Designing a minibinder against the DjlA N-terminal domain

We start with an 88-residue minibinder that lays two helices against a bacterial target, the co-chaperone DjlA N-terminal domain-containing protein. Every structure and binding effect here, however plausible, is a prediction and has not been measured.

Target sequence: MFEYLRKIFSDITPSPENTAAGSSNINKNKKVEIAACALFIEMAKADGEFSDDERDFIISEMKNTFNLGEEYVNELITLAEERVKQSVSLYEFTGVINTTFTQEEKLELIESLWRLIYKDKKLSEYEDHLMKRIAGTMNVEHKQIINAKLWVKQQMGLG

Starting binder: NNREKQIARDIAETKDLIEIGEDVQIQNIEVIIALRIAEKRLKKQGKKGAKELKETEKKRKESEAHLKLANEIIKDLKQLLAELQALQ

In silico complex, binder last:
């Protein structure tokens, strides 16, 4: 079985002449980008289907966080949606972020997630619960999560 | 014992295959993105770019099929890993 699957993966690996990237560091950054996008999608779907307005917000935050082009981010969102559907555990996404982001980068991500939640100026019970799970698995102190929440509310004029 | 050692080897092999599959996913995503960008430019050329556009679309669809297959295999591997870990 394992040898068969290795052959399949080898057969569906793009040839080097078709790839733009060649560095393993680029692949690690791509995993973080996908994981971060997946977290945004999980949060956006908390009240139901993923709206066009939420998609536009996620595009903007991913562009700013990772300095990416809009077309690239659109394809990342498509992939991340599929990975969210196939994911066994939220820890898959937060684990990647834990190993790659500094504490400052994690806090910036948490602020971005709070901005998404407050985009419609209302917090749902599910979104609050999901944020606590995300931040807890990212080894961010509860006090820092609350401080980020209050900071974002103030910046958006929500009190 | 031999059963416990075999389960541990199967866990290690499964984790290794998931990592390989994820690298395949990333490589195909990069190809798909590059080809979608190229297709948009070729569409603006109209008839002058029509042959190259068809070739580019064919390559993109192939890479999309490969990505879909990698996704399916990785999903199955993650389920297998969970089952193997439950036997420990």
């Amino acid at each position: 079985m394992f040898e068969y699957l290795r052959k399949i993966f080898s057969d569906i690996t793009p040839s080097p002449e078709n790839t733009a990237a060649g560095s393993s560091n680029i692949n690690k950054n791509k995993k973080v980008e996908i994981a971060a996008c997946a977290l945004f999608i999980e949060m956006a779907k908390a009240d139901g289907e993923f709206s066009d307005d939420e998609r536009d917000f996620i595009i903007s935050e991913m562009k700013n966080t990772f300095n990416l082009g809009e077309e690239y981010v659109n394809e990342l969102i498509t992939l991340a949606e599929e990975r969210v559907k196939q994911s066994v555990s939220l820890y898959e996404f937060t684990g990647v972020i834990n190993t790659t982001f500094t504490q400052e980068e994690k806090l910036e991500l948490i602020e971005s997630l709070w901005r998404l939640i407050y985009k419609d100026k209302k917090l749902s019970e599910y979104e609050d619960h999901l944020m606590k799970r995300i931040a807890g698995t990212m080894n961010v102190e509860h006090k820092q999560i609350i401080n980020a929440k209050l900071w974002v509310k103030q910046q958006m004029g929500l009190g | 014992n031999n059963r416990e050692k075999q389960i541990a080897r199967d866990i290690a092999e499964t984790k290794d295959l998931i990592e390989i599959g994820e690298d395949v996913q990333i490589q195909n995503i990069e190809v798909i993105i590059a080809l979608r960008i190229a297709e948009k430019r070729l569409k603006k050329q109209g008839k002058k770019g029509a042959k190259e556009l068809k070739e580019t679309e064919k390559k993109r669809k192939e890479s999309e099929a490969h990505l879909k297959l990698a996704n399916e295999i990785i999903k199955d591997l993650k389920q297998l890993l969970a089952e193997l870990q439950a036997l420990q």

The binder's first helix makes most of the contacts. Its Leu17, Ile20 and Val24, joined by Ile73 and Leu77 from the second helix, cover a greasy stretch of the target around Leu5, Phe9 and Ile12. Farther along, binder Ile29 and Ile33 reach the target helix bearing Tyr72, Glu75 and Leu79. Salt bridges include binder Asp16 to target Arg6 and binder Asp23 to target Lys31. Each trial alters the current lead, which at first is this design.

1. We begin with V31A, in the first helix, where valine rests against target Pro14 and Asn18. Were the binder to take on this swap, the predicted result would be essentially no change in binding. Alanine reaches the same residues, so valine's extra methyl groups seem to add little. We keep the starting design.

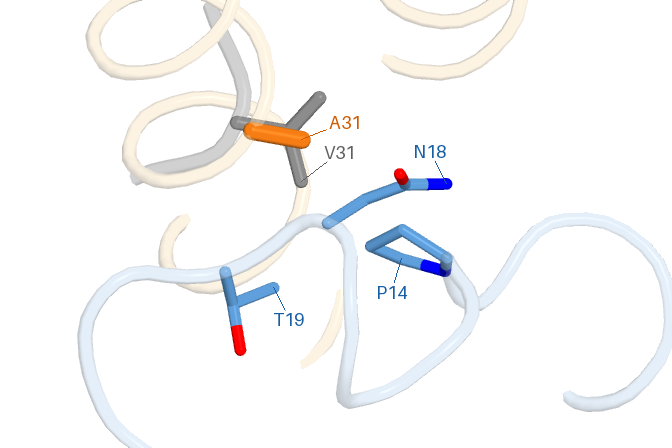
V31A beside target Pro14, Asn18 and Thr19; in all close-ups the old side chain is gray, the new one orange and the target's residues blue. Dashes in these pictures mark polar contacts in a single prediction; the description keeps to bonds found in a majority of the models.

2. Next come D10E and N28L together, both in the first helix. Binder Asp10 only grazes target Phe2, while Asn28 touches target Pro14 and hydrogen-bonds to the backbone of target Ile12. The computed outcome for engagement of the target is an improvement. Glu10 stays peripheral, and Leu28 gives up the hydrogen bond but remains against Pro14. Leucine may suit that nonpolar ring, though neither swap is tested alone. Both go into the current lead.

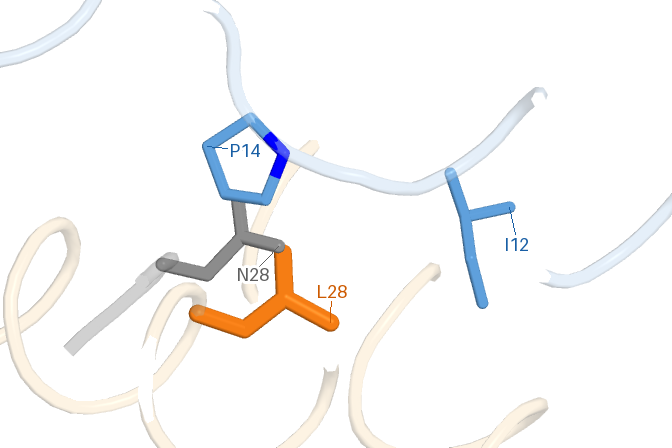
N28L with target Ile12 and Pro14.

3. A change is made to the second helix: N71R, where asparagine just brushes target Gln86. The predicted outcome for binding is a steep decline. The variant cannot be placed on the target with confidence, so any explanation is tentative. A long, positive side chain may be unwelcome near target Arg83. Asn71 stays.

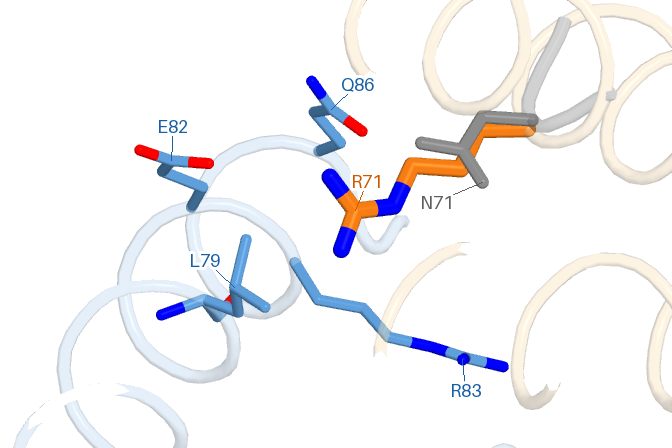
N71R laid onto the earlier design's pose, with target Leu79, Glu82, Arg83 and Gln86.

4. Now consider E30Y. This first-helix glutamate lies against target Tyr72 and hydrogen-bonds to it, but also sits near the like charge of target Glu33. From what the model says, the swap likely has little effect on binding. The new ring leans on target Lys30 and Tyr72, perhaps trading a hydrogen bond for nonpolar contact and relief from repulsion. The current lead stands.

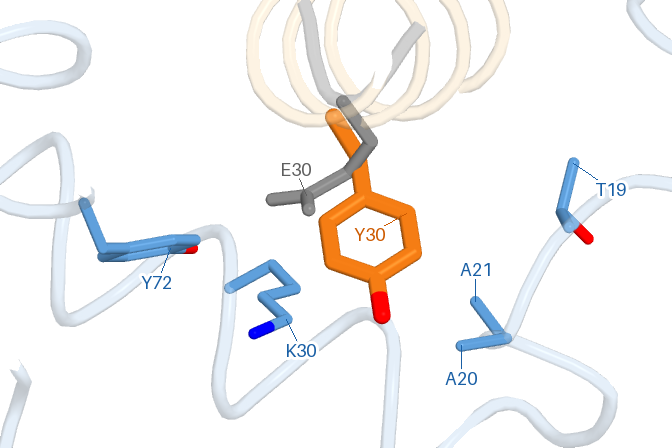
E30Y among target Thr19, Ala20, Ala21, Lys30 and Tyr72.

5. E22K reverses the charge of a first-helix residue that forms a salt bridge with target Lys31. Per the model, it probably impairs recognition of the target. The bridge is gone, and the new lysine makes only glancing contact with target Glu92. A positive charge near Lys31 is a plausible cause, and we keep Glu22.

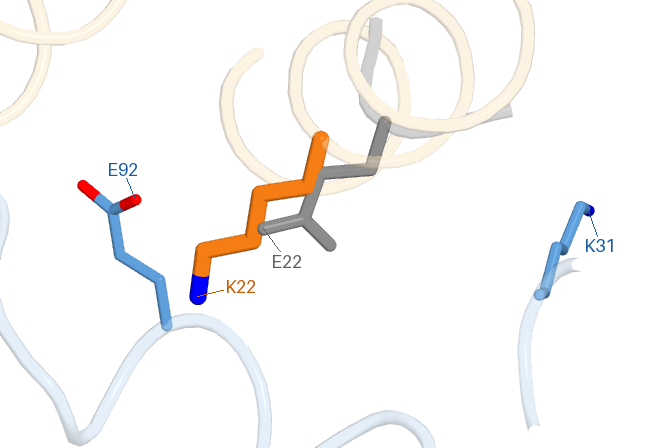
E22K with target Lys31 and Glu92.

6. At the same position, E22D shortens the acid that pairs with target Lys31. Should the binder carry it, its affinity is expected to hold steady. Aspartate finds no lasting partner on the target. The bridge therefore looks dispensable, which suggests that lysine's trouble was the charge it brought. The current lead is unchanged.

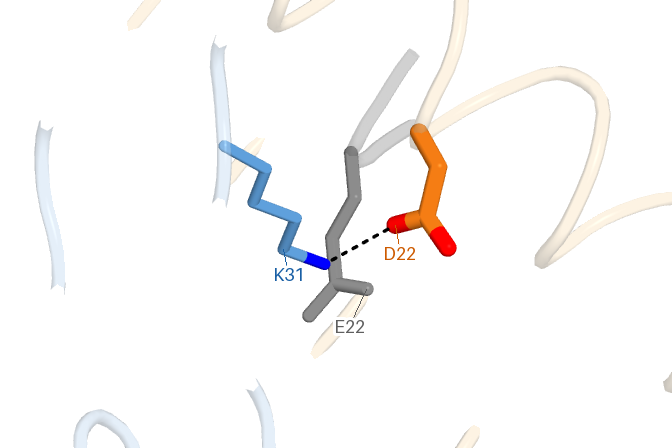
E22D with target Lys31.

7. We turn to L17K, where the first-helix leucine nestles among target Phe2, Leu5, Arg6 and Phe9. Were the binder to take on lysine, the modelled result would be a loss of binding. Lysine holds no stable contact, the binder shifts, and its Ile20 and Val24 come away from target Phe9 and Ile12, respectively. This oily patch probably cannot accommodate a charge, so Leu17 remains.

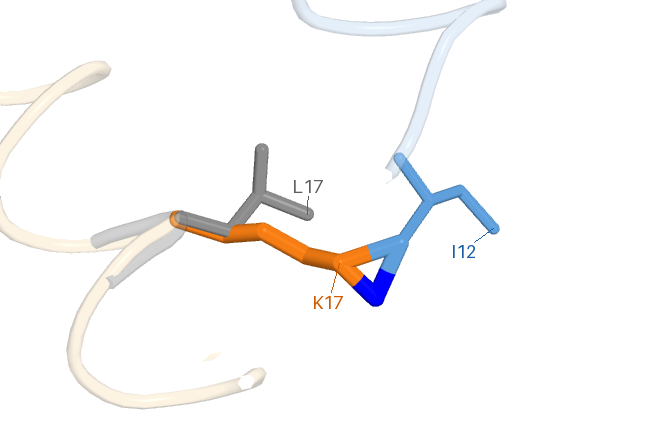
L17K with target Ile12, the old binder laid onto the new pose.

8. R36M replaces a first-helix arginine that lies along target Glu75 and Leu79 and forms salt bridges with target Glu75 and Glu82. The predicted outcome for engagement of the target is a loss. Methionine touches target Glu75 and Thr78 but cannot pair with a charge. This acidic face seems to want a basic partner, and we retain Arg36.

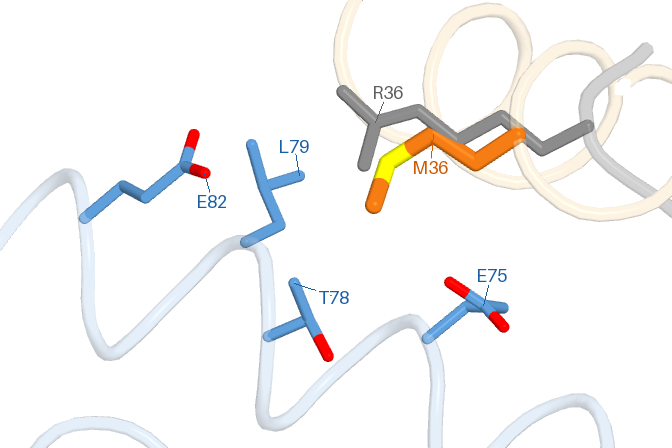
R36M with target Glu75, Thr78, Leu79 and Glu82.

9. Another change is made to the first helix: Q25E, at a glutamine that in the current lead only skims target Arg83. The computed outcome for binding is an improvement. Glutamate, almost the same shape but negatively charged, forms a salt bridge with Arg83, which may explain the gain. Glu25 is carried forward.

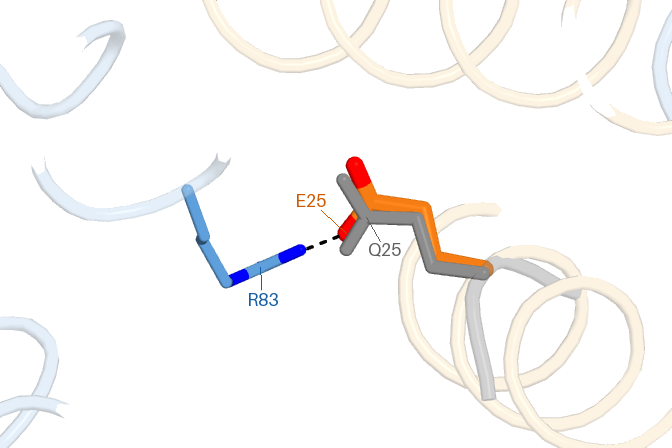
Q25E with target Arg83.

10. Now E30D, at a glutamate that by this point makes only faint contact with target Ala20 and Lys30. From what the model says, it likely enhances binding. Aspartate fits against target Ile26 and Lys30, forms a salt bridge with that lysine and hydrogen-bonds to target Tyr72. The shorter side chain seems to place its charge better. Meanwhile, binder Glu25 loses its bridge to target Arg83 and settles against target Tyr91. This becomes the current lead.

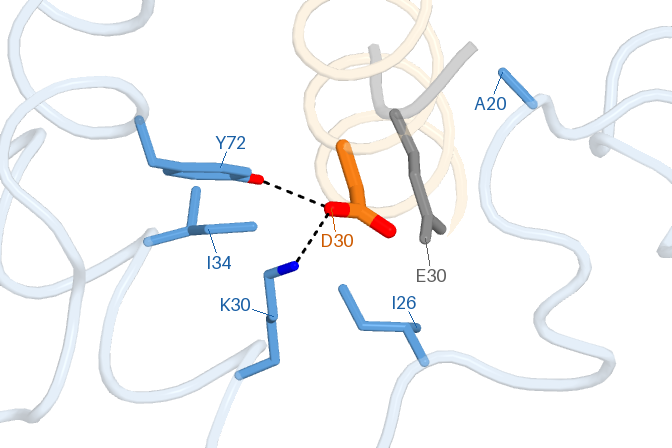
E30D among target Ala20, Ile26, Lys30, Ile34 and Tyr72.

11. In the second helix, I73K replaces an isoleucine tucked against target Leu5, Ile8 and Phe9. Per the model, it probably impairs recognition severely. Lysine still reaches Leu5 and Phe9 but loses Ile8, and binder Glu22 lets go of the target around Phe93. Putting a charge among nonpolar side chains is the likely cost. We keep Ile73.

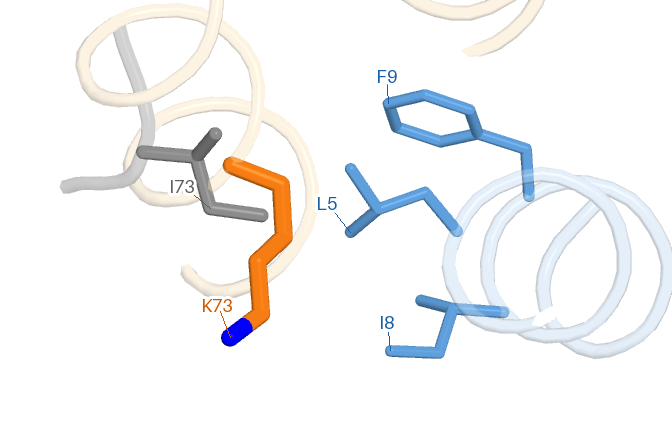
I73K with target Leu5, Ile8 and Phe9.

12. With E22R we revisit binder Glu22, which now rests on target Phe93 and hydrogen-bonds to the backbone of target Gly95 and Val96. Should the binder carry arginine, its predicted affinity will fall. Arginine touches target Glu92 and Phe93, and bonds to the backbone of Glu92 instead. Backbone NH groups suit an acid, and as with lysine, a positive charge seems unwelcome here. Glu22 stays.

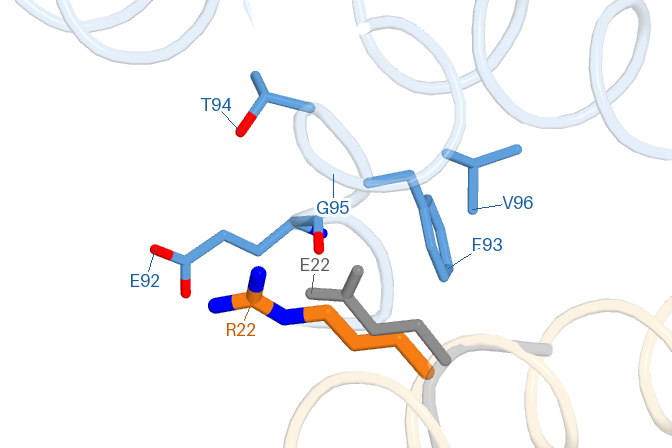
E22R with target Glu92, Phe93, Thr94, Gly95 and Val96.

13. E25K reverses the charge of the binder glutamate lying against target Tyr91 and Phe93. Were the binder to take it on, the predicted result would be a large loss of binding. Lysine finds no stable contact, and binder Glu22 also loses its hold around Phe93. Repulsion from nearby target Arg83 may contribute, consistent with the earlier gain from an acid. We keep Glu25.

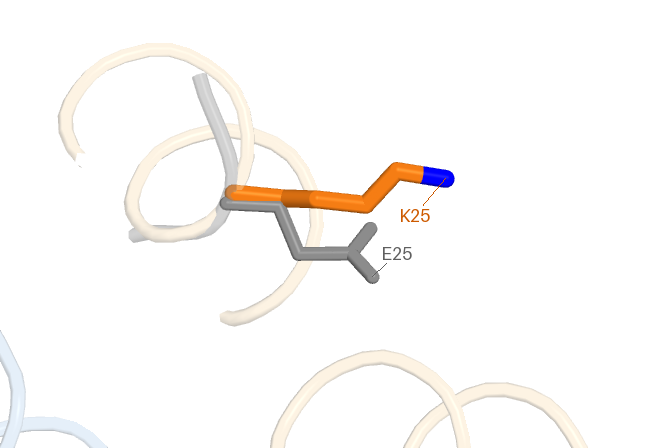
E25K, with the old binder laid onto the new pose and no target residue close enough to draw.

14. Farther along the first helix, K40E replaces a lysine that forms a salt bridge with target Glu75. The computed outcome for engagement of the target is a heavy loss. Two negative charges now face each other, and the distant contacts of binder Glu22 vanish too. Turning attraction into repulsion is the likely cause, so Lys40 remains.

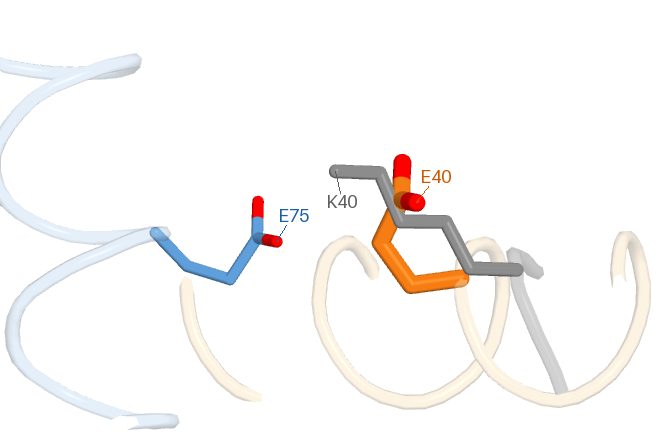
K40E with target Glu75.

15. A change is made to the second helix: I73R, again at the isoleucine touching target Leu5, Ile8 and Phe9. The predicted outcome for binding is a sharp decline. Like lysine, arginine keeps Leu5 and Phe9 but misses Ile8, and here binder Leu17 also loses target Phe9. Both results suggest that this site needs a nonpolar side chain. Ile73 stays.

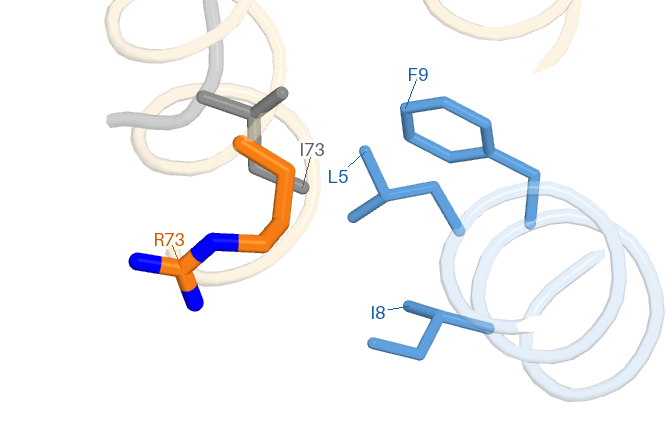
I73R with target Leu5, Ile8 and Phe9.

16. I33L exchanges one isomer for another where the first helix meets target Tyr72, Glu75 and Leu76. From what the model says, it likely diminishes binding greatly. Leucine keeps those neighbors and adds target Leu79, so the local contacts don't explain the result. Binder Glu22 does lose its grip around target Phe93, perhaps because the different branching nudges the helix. We retain Ile33.

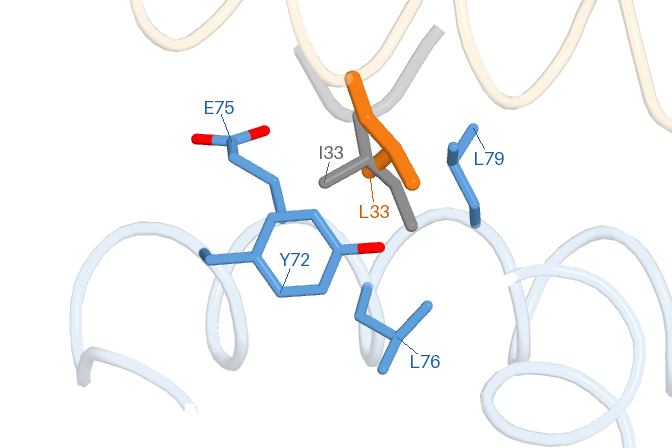
I33L with target Tyr72, Glu75, Leu76 and Leu79.

17. E13A and E25P arrive together in the first helix, where Glu13 touches target Phe2 and Glu25 lies against target Tyr91 and Phe93. Per the model, the pair probably impairs recognition badly. Ala13 still meets Phe2, but Pro25 leaves the aromatic rings and only grazes target Arg83. Proline removes the charge and tends to distort helices, making it the natural suspect, though neither swap is isolated. Neither is kept.

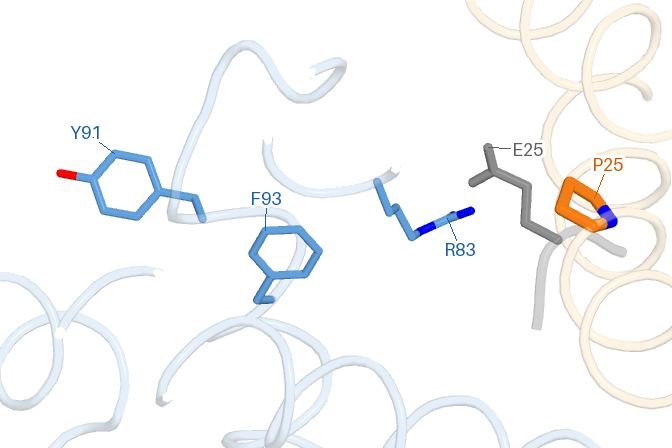
E25P with target Arg83, Tyr91 and Phe93.

18. D16N is paired with K68L. Asp16, in the first helix, forms a salt bridge with target Arg6, while Lys68, in the second, just brushes target Arg83. Should the binder carry both, its affinity is predicted to stay about level. Asn16 hydrogen-bonds to Arg6, and Leu68 merely skims target Gln86. A neutral partner may suffice for Arg6, although the two effects could offset each other. The current lead stands.

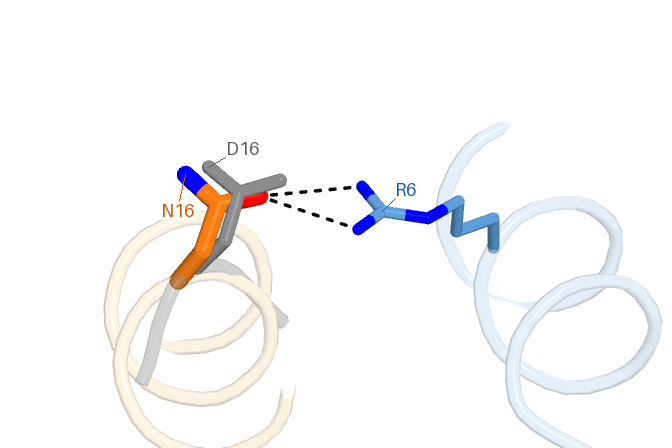
D16N with target Arg6.

The best design overall comes from trial 10 and carries D10E, N28L, Q25E and E30D. It is predicted to bind far better than the starting design, and its interface is modelled with confidence.

Final binder: NNREKQIAREIAETKDLIEIGEDVEIQLIDVIIALRIAEKRLKKQGKKGAKELKETEKKRKESEAHLKLANEIIKDLKQLLAELQALQ

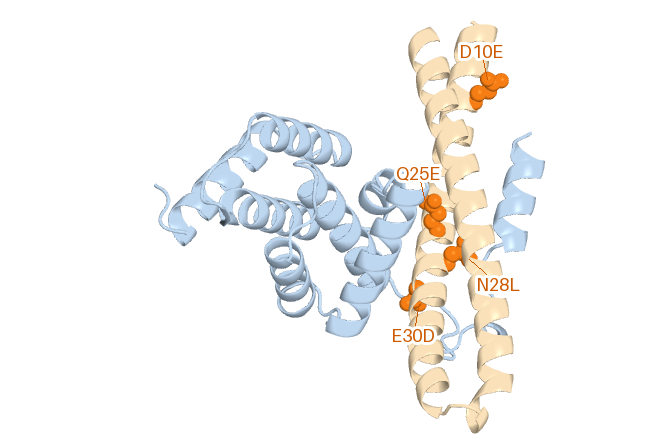
The whole final complex, with the target pale blue, the binder pale orange and the side chains that differ from the start as orange spheres.

So what does this target want? The predictions favor nonpolar cover for its Leu5, Ile8 and Phe9, supplied by binder Leu17 and Ile73 alongside Ile20 and Leu77. Against target Tyr72 and Leu76, they prefer isoleucine at binder position 33 even to leucine.

They also favor acids in the middle of the binder's first helix: Glu22 at the backbone of target Gly95 and Val96, Glu25 beside target Tyr91 and Phe93, and the short Asp30 at target Lys30 and Tyr72. Farther along, they favor basic residues, with binder Arg36 and Lys40 facing target Glu82 and Glu75. Binder Leu28 against target Pro14 is worth keeping, though its benefit is seen only together with Glu10. Binder position 31 tolerates alanine, and positions 16 and 68 tolerate the neutral pair tried.

The predictions argue against positive charges at binder positions 17, 22, 25 and 73, arginine at 71, methionine at 36, an acid at 40 and, less certainly, proline at 25.